The target is a phosphopantetheine binding protein from Eubacteriales: MQLTDDMILSLIANACGTPRALEEGMDLIESGLMDSLARITLFEGLEDLGVELSPTQLAPDALRSAPAILAAVHAAL

The starting antibody Fv, with heavy (H:) and light (L:) chains each numbered sequentially: VH: QVQLVQSGAEVKKPGASVKVSCKAFGYTFSRHILHWVRQAPGQGLEWVGWILPNRGKAKYAQKFQGRVTMTRDTSISTAYMELSRLRSDDTAVYYCARLADHPLQDYFDVWGQGTMVTVSS VL: DIQMTQSPSSVSASVGDRVTIACRASQDIGLDLNWYQQRPGKAPQLLIYAASSLYSGVPSRFSGSGSGTDFTLTINSLQPEDFATYYCQQYDWLGPTFGGGTKLEIK

Structure prediction before any mutation:
């Protein structure tokens, strides 16, 4: 199965605990949606899909929005 | 008052298993990742693994893979670490530690008091 | 795995002295470096997170600096309660690692 953007977006919403994480203009860090639990849930889910992102190698802004996360995943492929 | 309280000291023979408990007080147990860290006598700190209390999923340091199991019971806010096939170099103090709920920074803000596990024949 | 190297392994000092402890990472970890204090027979306690941020309740005589691979904990005007072992830690959810520790002893 090929990794799709919809799979990554579903994982982001699940990690943050709400589909509101995907709303246009949502700042996942300032809103508090991307906390420590959400981050590790996201990275675990990405690992299950075959994507490895190192938390220590990502800039903090890489996790600020759903589009930024998509870009980070695409760059890691 | 936020606190982690661990089970008492254990003395085990080689080949046995040990299960250490860590009970959380004063915070929402499911909102914080719990880590386990051990310290052999006179030695430094060694990471064993973590557990997601909300989902029960755990990740272990490679050194312990296949010998350690981390679980939790959310109804009593308690995490467990079980180490099997014990050997003398597993003698250590085992700590549980809570990861702070911070959006950008990761650190252990609360530690249990430690549980001494002694493995001797 | 990221290796953390602390130096010195021990230091003897007097009350009122200034002490500096070094920590080096085997690769660039940005600012993701924490410092813990451990008194004999006690669990570690957080002093500094994010290389230089003082944790709540920690006295201002403690300071941290550095980024990338080279980090320093400085203790100004040592107090009797500061004689303990100090650990640096890089945090990585795949495997946080600790330095070997620096034991600070009273001279």
């Amino acid at each position: 199965m090929q990794l799709t953007d919809d799979m990554i977006l579903s994982l982001i919403a699940n990690a943050c605990g709400t589909p509101r994480a995907l709303e246009e203009g949502m700042d996942l860090i300032e809103s508090g949606l991307m906390d420590s639990l959400a981050r590790i849930t996201l990275f675990e889910g990405l690992e299950d899909l075959g994507v490895e992102l190192s938390p220590t190698q990502l800039a903090p802004d890489a996790l600020r929005s759903a589009p930024a996360i998509l870009a980070a995943v695409h760059a890691a492929l | 008052q936020v606190q982690l309280v661990q089970s008492g000291a254990e003395v085990k023979k080689p080949g046995a298993s040990v299960k250490v408990s860590c009970k959380a007080f004063g915070y929402t147990f499911s909102r914080h990742i719990l880590h386990w860290v051990r310290q052999a006598p006179g030695q430094g700190l060694e990471w064993v693994g973590w557990i997601l209390p909300n989902r029960g999923k755990a990740k272990y340091a490679q050194k312990f893979q296949g010998r350690v199991t981390m679980t939790r019971d959310t109804s009593i806010s308690t995490a467990y670490m079980e180490l099997s096939r014990l050997r003398s170099d597993d003698t250590a103090v085992y700590y549980c530690a809570r990861l702070a709920d911070h959006p950008l920074q990761d650190y252990f803000d609360v530690w249990g008091q430690g549980t001494m596990v002694t493995v001797s024949s | 795995d990221i290796q953390m190297t602390q130096s010195p392994s021990s230091v003897s000092a007097s009350v009122g002295d200034r002490v500096t402890i070094a920590c080096r990472a085997s690769q660039d970890i940005g600012l993701d470096l924490n410092w813990y204090q451990q008194r004999p027979g006690k669990a570690p306690q957080l002093l500094i997170y994010a290389a230089s941020s003082l944790y709540s309740g920690v006295p201002s005589r403690f300071s941290g600096s550095g980024s990338g691979t080279d980090f320093t904990l400085t203790i100004n005007s040592l107090q009797p309660e500061d004689f303990a072992t100090y650990y640096c830690q890089q945090y990585d959810w795949l495997g946080p690692t600790f330095g070997g520790g620096t034991k600070l002893e009273i001279k």

All structures and effects described here are computed predictions, and none has been confirmed by experiment.

## Round 1: H:Leu104Met

The H:Leu104Met variant shows about the same predicted affinity as the starting design, which remains the baseline. In CDR-H3, H:Leu104 rests against the target's Ile29, and methionine does likewise. Either hydrophobic side chain appears able to cover this spot.

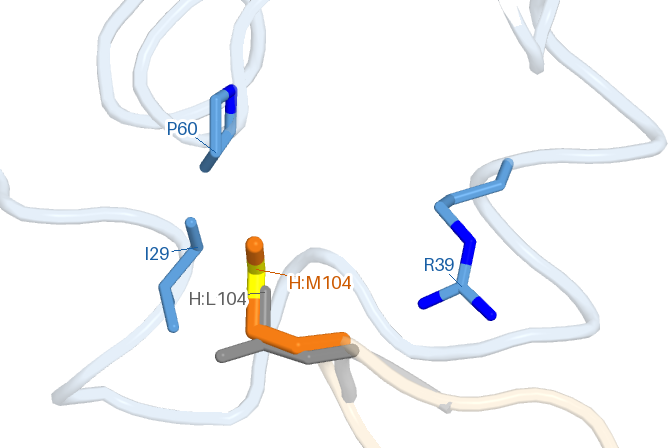
H:Leu104Met, with the old side chain in gray, the new one in orange, and target residues Ile29, Arg39 and Pro60 in blue. Each close-up shows one of several predicted models, with close polar atoms joined by dashes; the text counts only contacts that most of the models share.

## Round 2: H:Arg31Met

If H:Arg31Met is introduced, predicted binding is impaired. This CDR-H1 arginine forms a salt bridge with the target's Asp35. Methionine is long but uncharged, so loss of that pairing is the likely cause, although the variant cannot be placed reliably on the target.

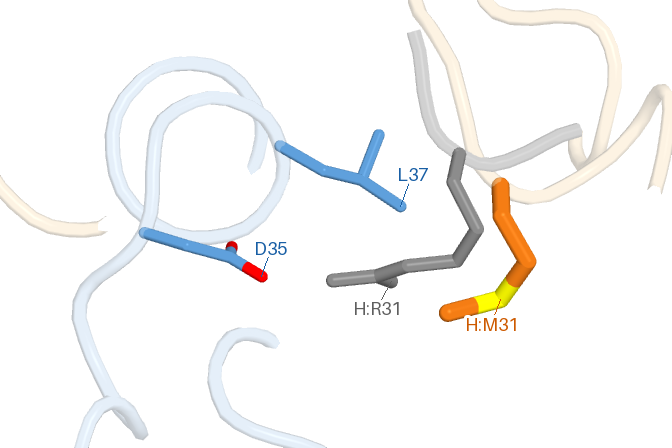
H:Arg31Met with target residues Asp35 and Leu37.

## Round 3: L:Trp93Lys

Introducing L:Trp93Lys keeps the modelled affinity about level, and the baseline is unchanged. The CDR-L3 tryptophan lies against the target's Ile40, Phe43, Glu44 and Pro55, whereas lysine only grazes Leu53 and Pro55.

Meanwhile, H:Asp101 settles against the target's Asp35, and H:His102 gains a hydrogen bond to its Ser36, backbone to backbone. These additions may offset the missing ring, so an even outcome need not mean that the original residue contributes nothing.

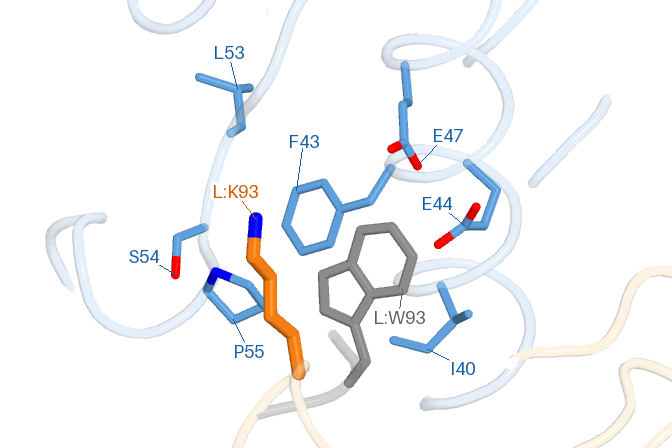
L:Trp93Lys among target residues including Ile40, Phe43, Glu44, Leu53 and Pro55.

## Round 4: H:Leu52Phe

The H:Leu52Phe change seems to hurt predicted binding. In CDR-H2, H:Leu52 touches the target's Ile40, but with phenylalanine the complex has no dependable arrangement. Since both residues are hydrophobic, the size or shape of the ring is the probable difficulty.

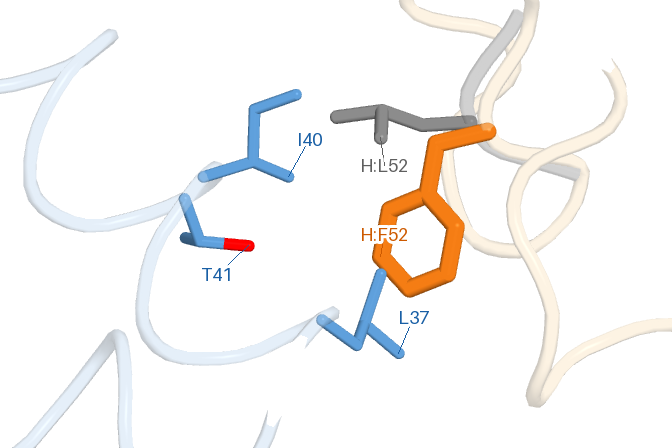
H:Leu52Phe superimposed on the baseline's pose, with target residues Leu37, Ile40 and Thr41.

## Round 5: H:Leu52Arg

The H:Leu52Arg variant brings a loss of predicted affinity. Its binding geometry is also uncertain, but a long, charged side chain is plausibly a poor substitute for leucine beside the target's nonpolar Ile40. The baseline keeps leucine.

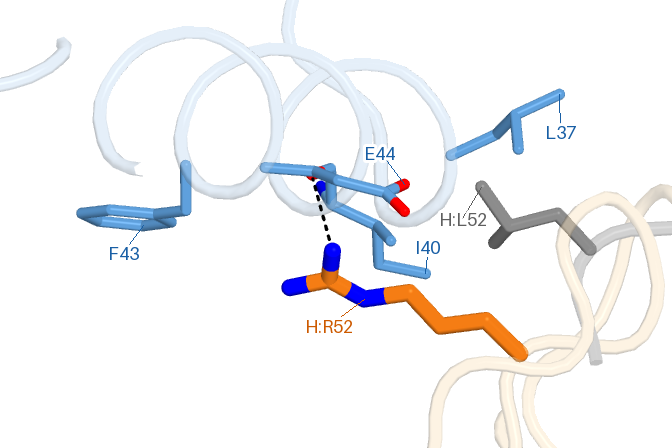
H:Leu52Arg with target residues Leu37, Ile40, Phe43 and Glu44.

## Round 6: H:Asp101Trp

With H:Asp101Trp, the computed verdict is weaker binding. The CDR-H3 aspartate sits close to the target's Asp35, where the negative charges should repel. Tryptophan removes that conflict, yet no well-defined complex emerges. Its bulk may cost more than neutralizing the position saves.

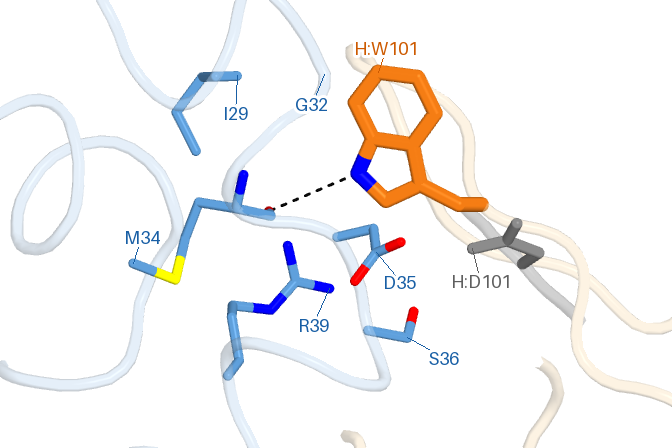
H:Asp101Trp near target residues including Met34, Asp35, Ser36 and Arg39.

## Round 7: H:Asn54Phe

Introducing H:Asn54Phe lowers the expected affinity. This CDR-H2 asparagine leans on the target's Leu37, which in principle could suit a hydrophobic partner. The variant's placement is too uncertain to show any such contact, and the ring may simply be too large here.

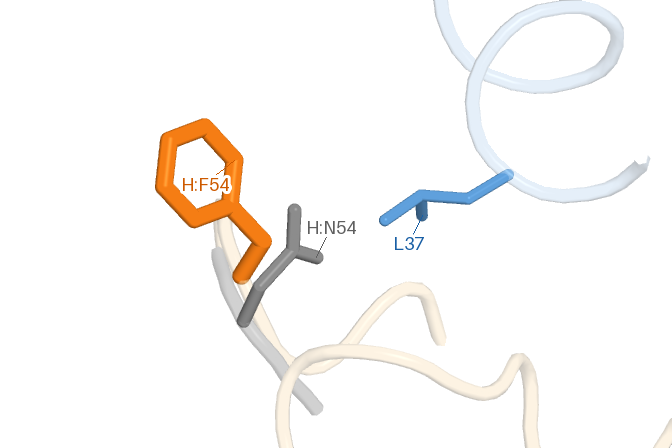
H:Asn54Phe beside the target's Leu37.

## Round 8: H:Leu104Asp

The H:Leu104Asp change appears to harm modelled binding. Leucine covers the target's Ile29, while aspartate leaves the binding mode unresolved. Together with the tolerated methionine, this suggests that the position needs a nonpolar side chain, since burying a carboxylate against isoleucine is costly.

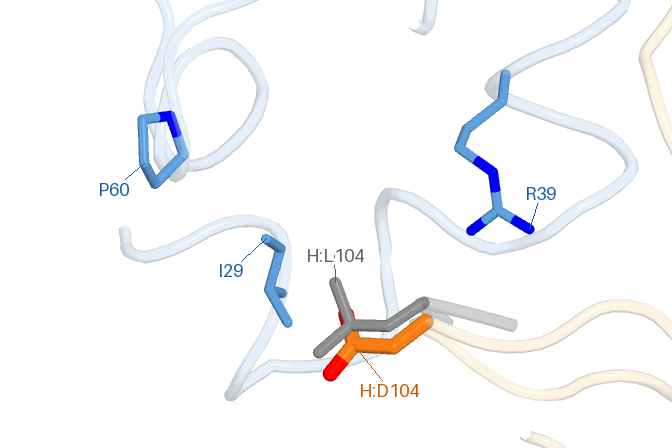
H:Leu104Asp with target residues Ile29, Arg39 and Pro60.

## Round 9: L:Leu94Arg

The L:Leu94Arg variant gains predicted affinity and becomes the baseline. Leucine at this CDR-L3 position has no consistent partner, whereas arginine forms a salt bridge with the target's Glu47. A positive charge probably suits this acidic stretch, which also includes Glu44, Asp48 and Glu52.

The interface adjusts elsewhere too. H:Asp101 meets the target's Asp35 and L:Asp32 its Thr56, while H:Leu52 leaves Ile40 and H:Lys59 loses its salt bridge to Glu44.

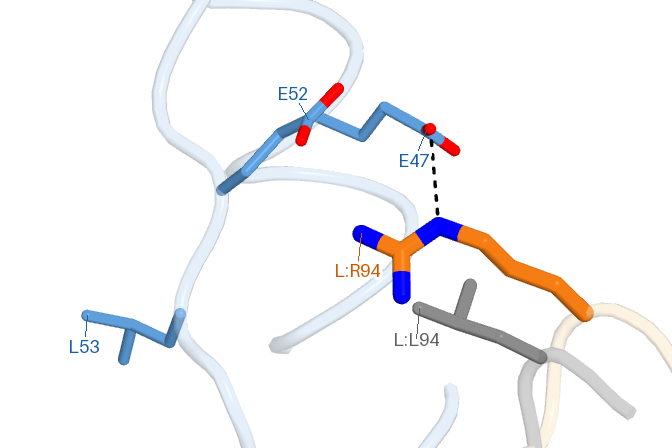
L:Leu94Arg with target residues Glu47, Glu52 and Leu53.

## Round 10: L:Arg94Asn

If L:Arg94Asn is introduced, predicted binding is severely impaired. Asparagine is shorter and neutral, so it cannot keep the salt bridge to the target's Glu47, and the variant finds no trustworthy fit. Polarity alone seems insufficient without arginine's charge or reach. Arginine stays.

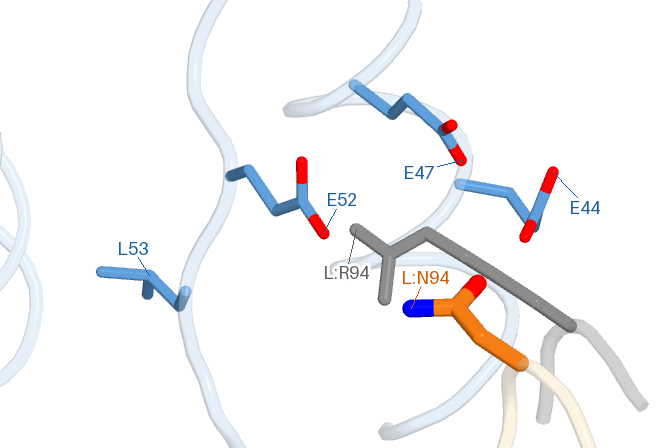
L:Arg94Asn with target residues Glu44, Glu47, Glu52 and Leu53.

## Round 11: H:Asp101Asn

Introducing H:Asp101Asn raises the computed affinity, and the replacement joins L:Leu94Arg in the baseline. Aspartate presses a negative charge against the target's Asp35. Asparagine stays in contact but hydrogen bonds to that residue, and also to the backbone of Ser36 and Leu37. The backbones of H:His102 and H:Gln105 gain hydrogen bonds to the target's Ser36, while L:Asp32 parts from its Thr56.

Unlike tryptophan, asparagine removes the charge while preserving size and adding an amide donor, which probably explains their different outcomes.

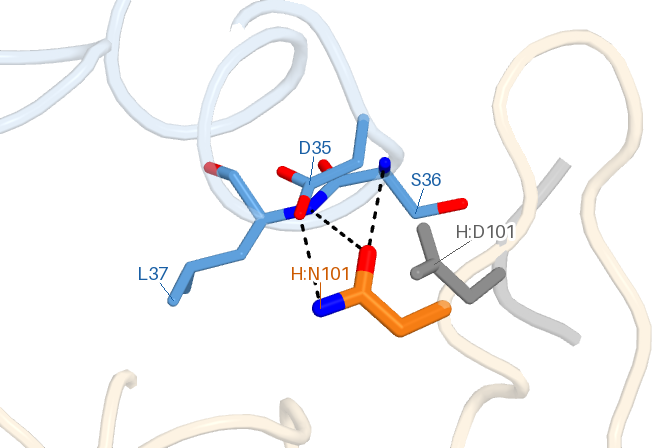
H:Asp101Asn with target residues Asp35, Ser36 and Leu37.

## Round 12: H:His102Asp

The H:His102Asp change seems to do little to predicted binding, so histidine remains. Both residues hydrogen bond to the target's Ser36 through their backbone. That likely explains why such different side chains are interchangeable, even next door to a sensitive position.

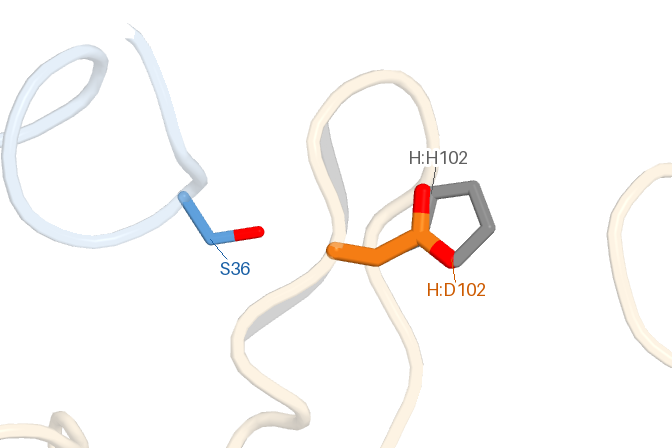
H:His102Asp beside the target's Ser36.

## Round 13: L:Trp93His

The L:Trp93His variant loses predicted affinity. In this baseline, tryptophan spans the target's Ile40, Phe43, Glu44 and Glu47. The smaller histidine keeps Ile40 and Phe43 and reaches Pro55, but gives up the glutamates. Although H:Leu52 regains the target's Ile40, H:Arg55 leaves its Thr41, and hydrogen bonds from H:Asn101 to Leu37 and H:Gln105 to Ser36 disappear.

Lysine is tolerated here in round 3, but on a different baseline and with CDR-H3 gaining contacts. The cost of removing tryptophan may therefore depend on how the remaining interface responds.

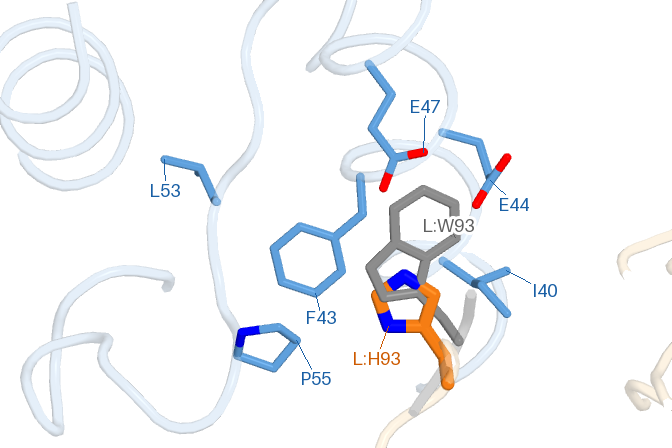
L:Trp93His among target residues including Ile40, Phe43, Glu44, Glu47 and Pro55.

## Round 14: H:Trp50Pro

With H:Trp50Pro, the modelled verdict is much weaker binding. This CDR-H2 tryptophan covers the target's Ile40 and Glu44, while proline makes no lasting contact. H:Arg55 trades the target's Thr41 for a salt bridge with Glu44, and L:Trp93 loses touch with Glu47. Removing the broad ring probably leaves a gap, and proline may also distort the local backbone.

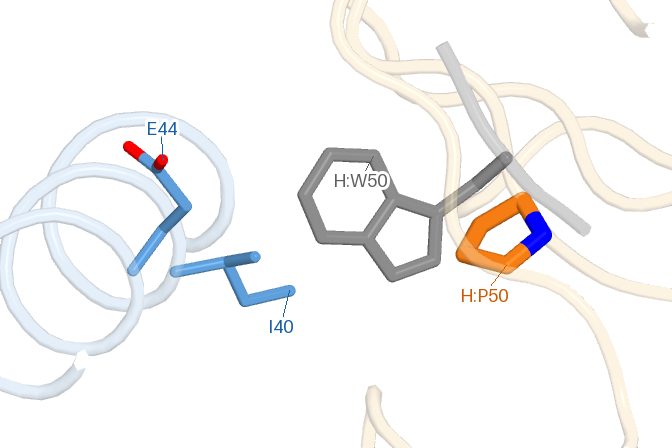
H:Trp50Pro with target residues Ile40 and Glu44.

## Round 15: H:Ile33Phe

Introducing H:Ile33Phe sharply lowers predicted affinity. Both side chains contact the target's Leu37 and Ile40 from CDR-H1, so their direct partners do not explain the drop. Around them, H:Arg31 and H:Leu52 gain contact with Leu37, but H:Trp50 loses the target's Ile40, H:Arg55 loses Thr41, and H:Lys59 loses its salt bridge to Glu47. The larger ring may keep its own contacts by displacing its neighbours.

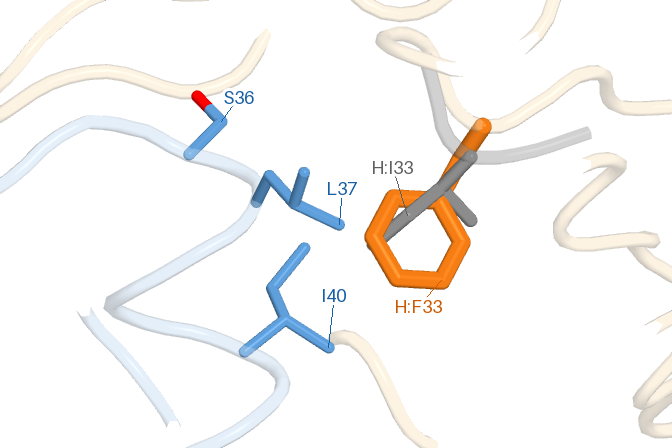
H:Ile33Phe with target residues Ser36, Leu37 and Ile40.

## Round 16: H:Leu52Ile

The H:Leu52Ile change helps predicted binding and is carried forward. Leucine by now only brushes the target's Leu37 and Thr41, as does isoleucine, so local contacts offer no explanation. Farther away, H:Leu99 comes to rest on the target's Ser36, and the H:Gln105 backbone hydrogen bonds to its Arg39. Different branching at the same size may let CDR-H3 settle more closely.

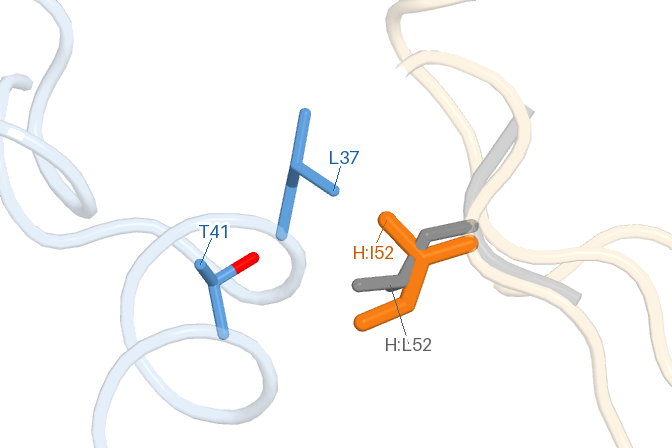
H:Leu52Ile with target residues Leu37 and Thr41.

## The resulting design

The best design of the series combines L:Leu94Arg, H:Asp101Asn and H:Leu52Ile: VH: QVQLVQSGAEVKKPGASVKVSCKAFGYTFSRHILHWVRQAPGQGLEWVGWIIPNRGKAKYAQKFQGRVTMTRDTSISTAYMELSRLRSDDTAVYYCARLANHPLQDYFDVWGQGTMVTVSS VL: DIQMTQSPSSVSASVGDRVTIACRASQDIGLDLNWYQQRPGKAPQLLIYAASSLYSGVPSRFSGSGSGTDFTLTINSLQPEDFATYYCQQYDWRGPTFGGGTKLEIK

Its predicted binding is far better than that of the starting design, and its interface is modelled with confidence. In this complex, L:Arg94 pairs with the target's Glu52, while Glu47 pairs with H:Lys59. The arginine's value may thus lie in facing an acidic region with a choice of partners.

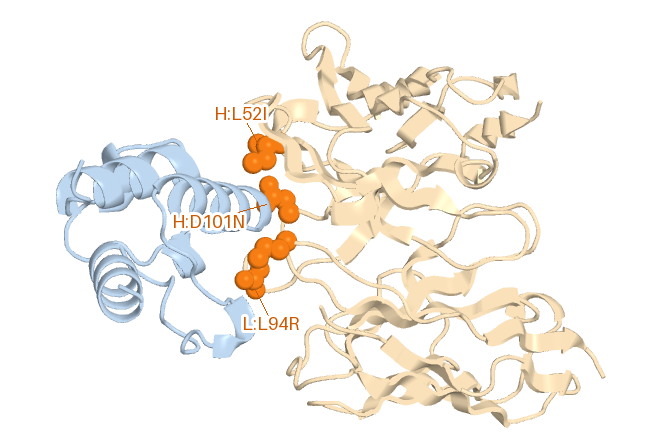
The whole final complex, with the target in pale blue, the binder in pale orange, and the side chains that differ from the start as orange spheres.

## What this target wants from a binder

Around the target's Leu37, Ile40 and Phe43, the predictions favor closely fitted hydrophobic side chains: isoleucine at H:33 and H:52, and tryptophan at H:50 and, less strictly, L:93. Leucine or methionine at H:104 suits the target's Ile29.

At the target's Asp35, Ser36 and Arg39, they favor a polar network. It comprises a small neutral amide at H:101, hydrogen bonds from the CDR-H3 backbone, and salt bridges from H:Arg31 to Asp35 and H:Asp106 to Arg39. The target's acidic Glu44, Glu47, Asp48 and Glu52 are matched by long, positive side chains at H:Lys57, H:Lys59 and L:Arg94.

The predictions disfavor bulky aromatic rings at H:33, H:52, H:54 and H:101, arginine at H:52, aspartate at H:101 or H:104, proline at H:50, histidine at L:93, and giving up the positive charge at H:31 or L:94.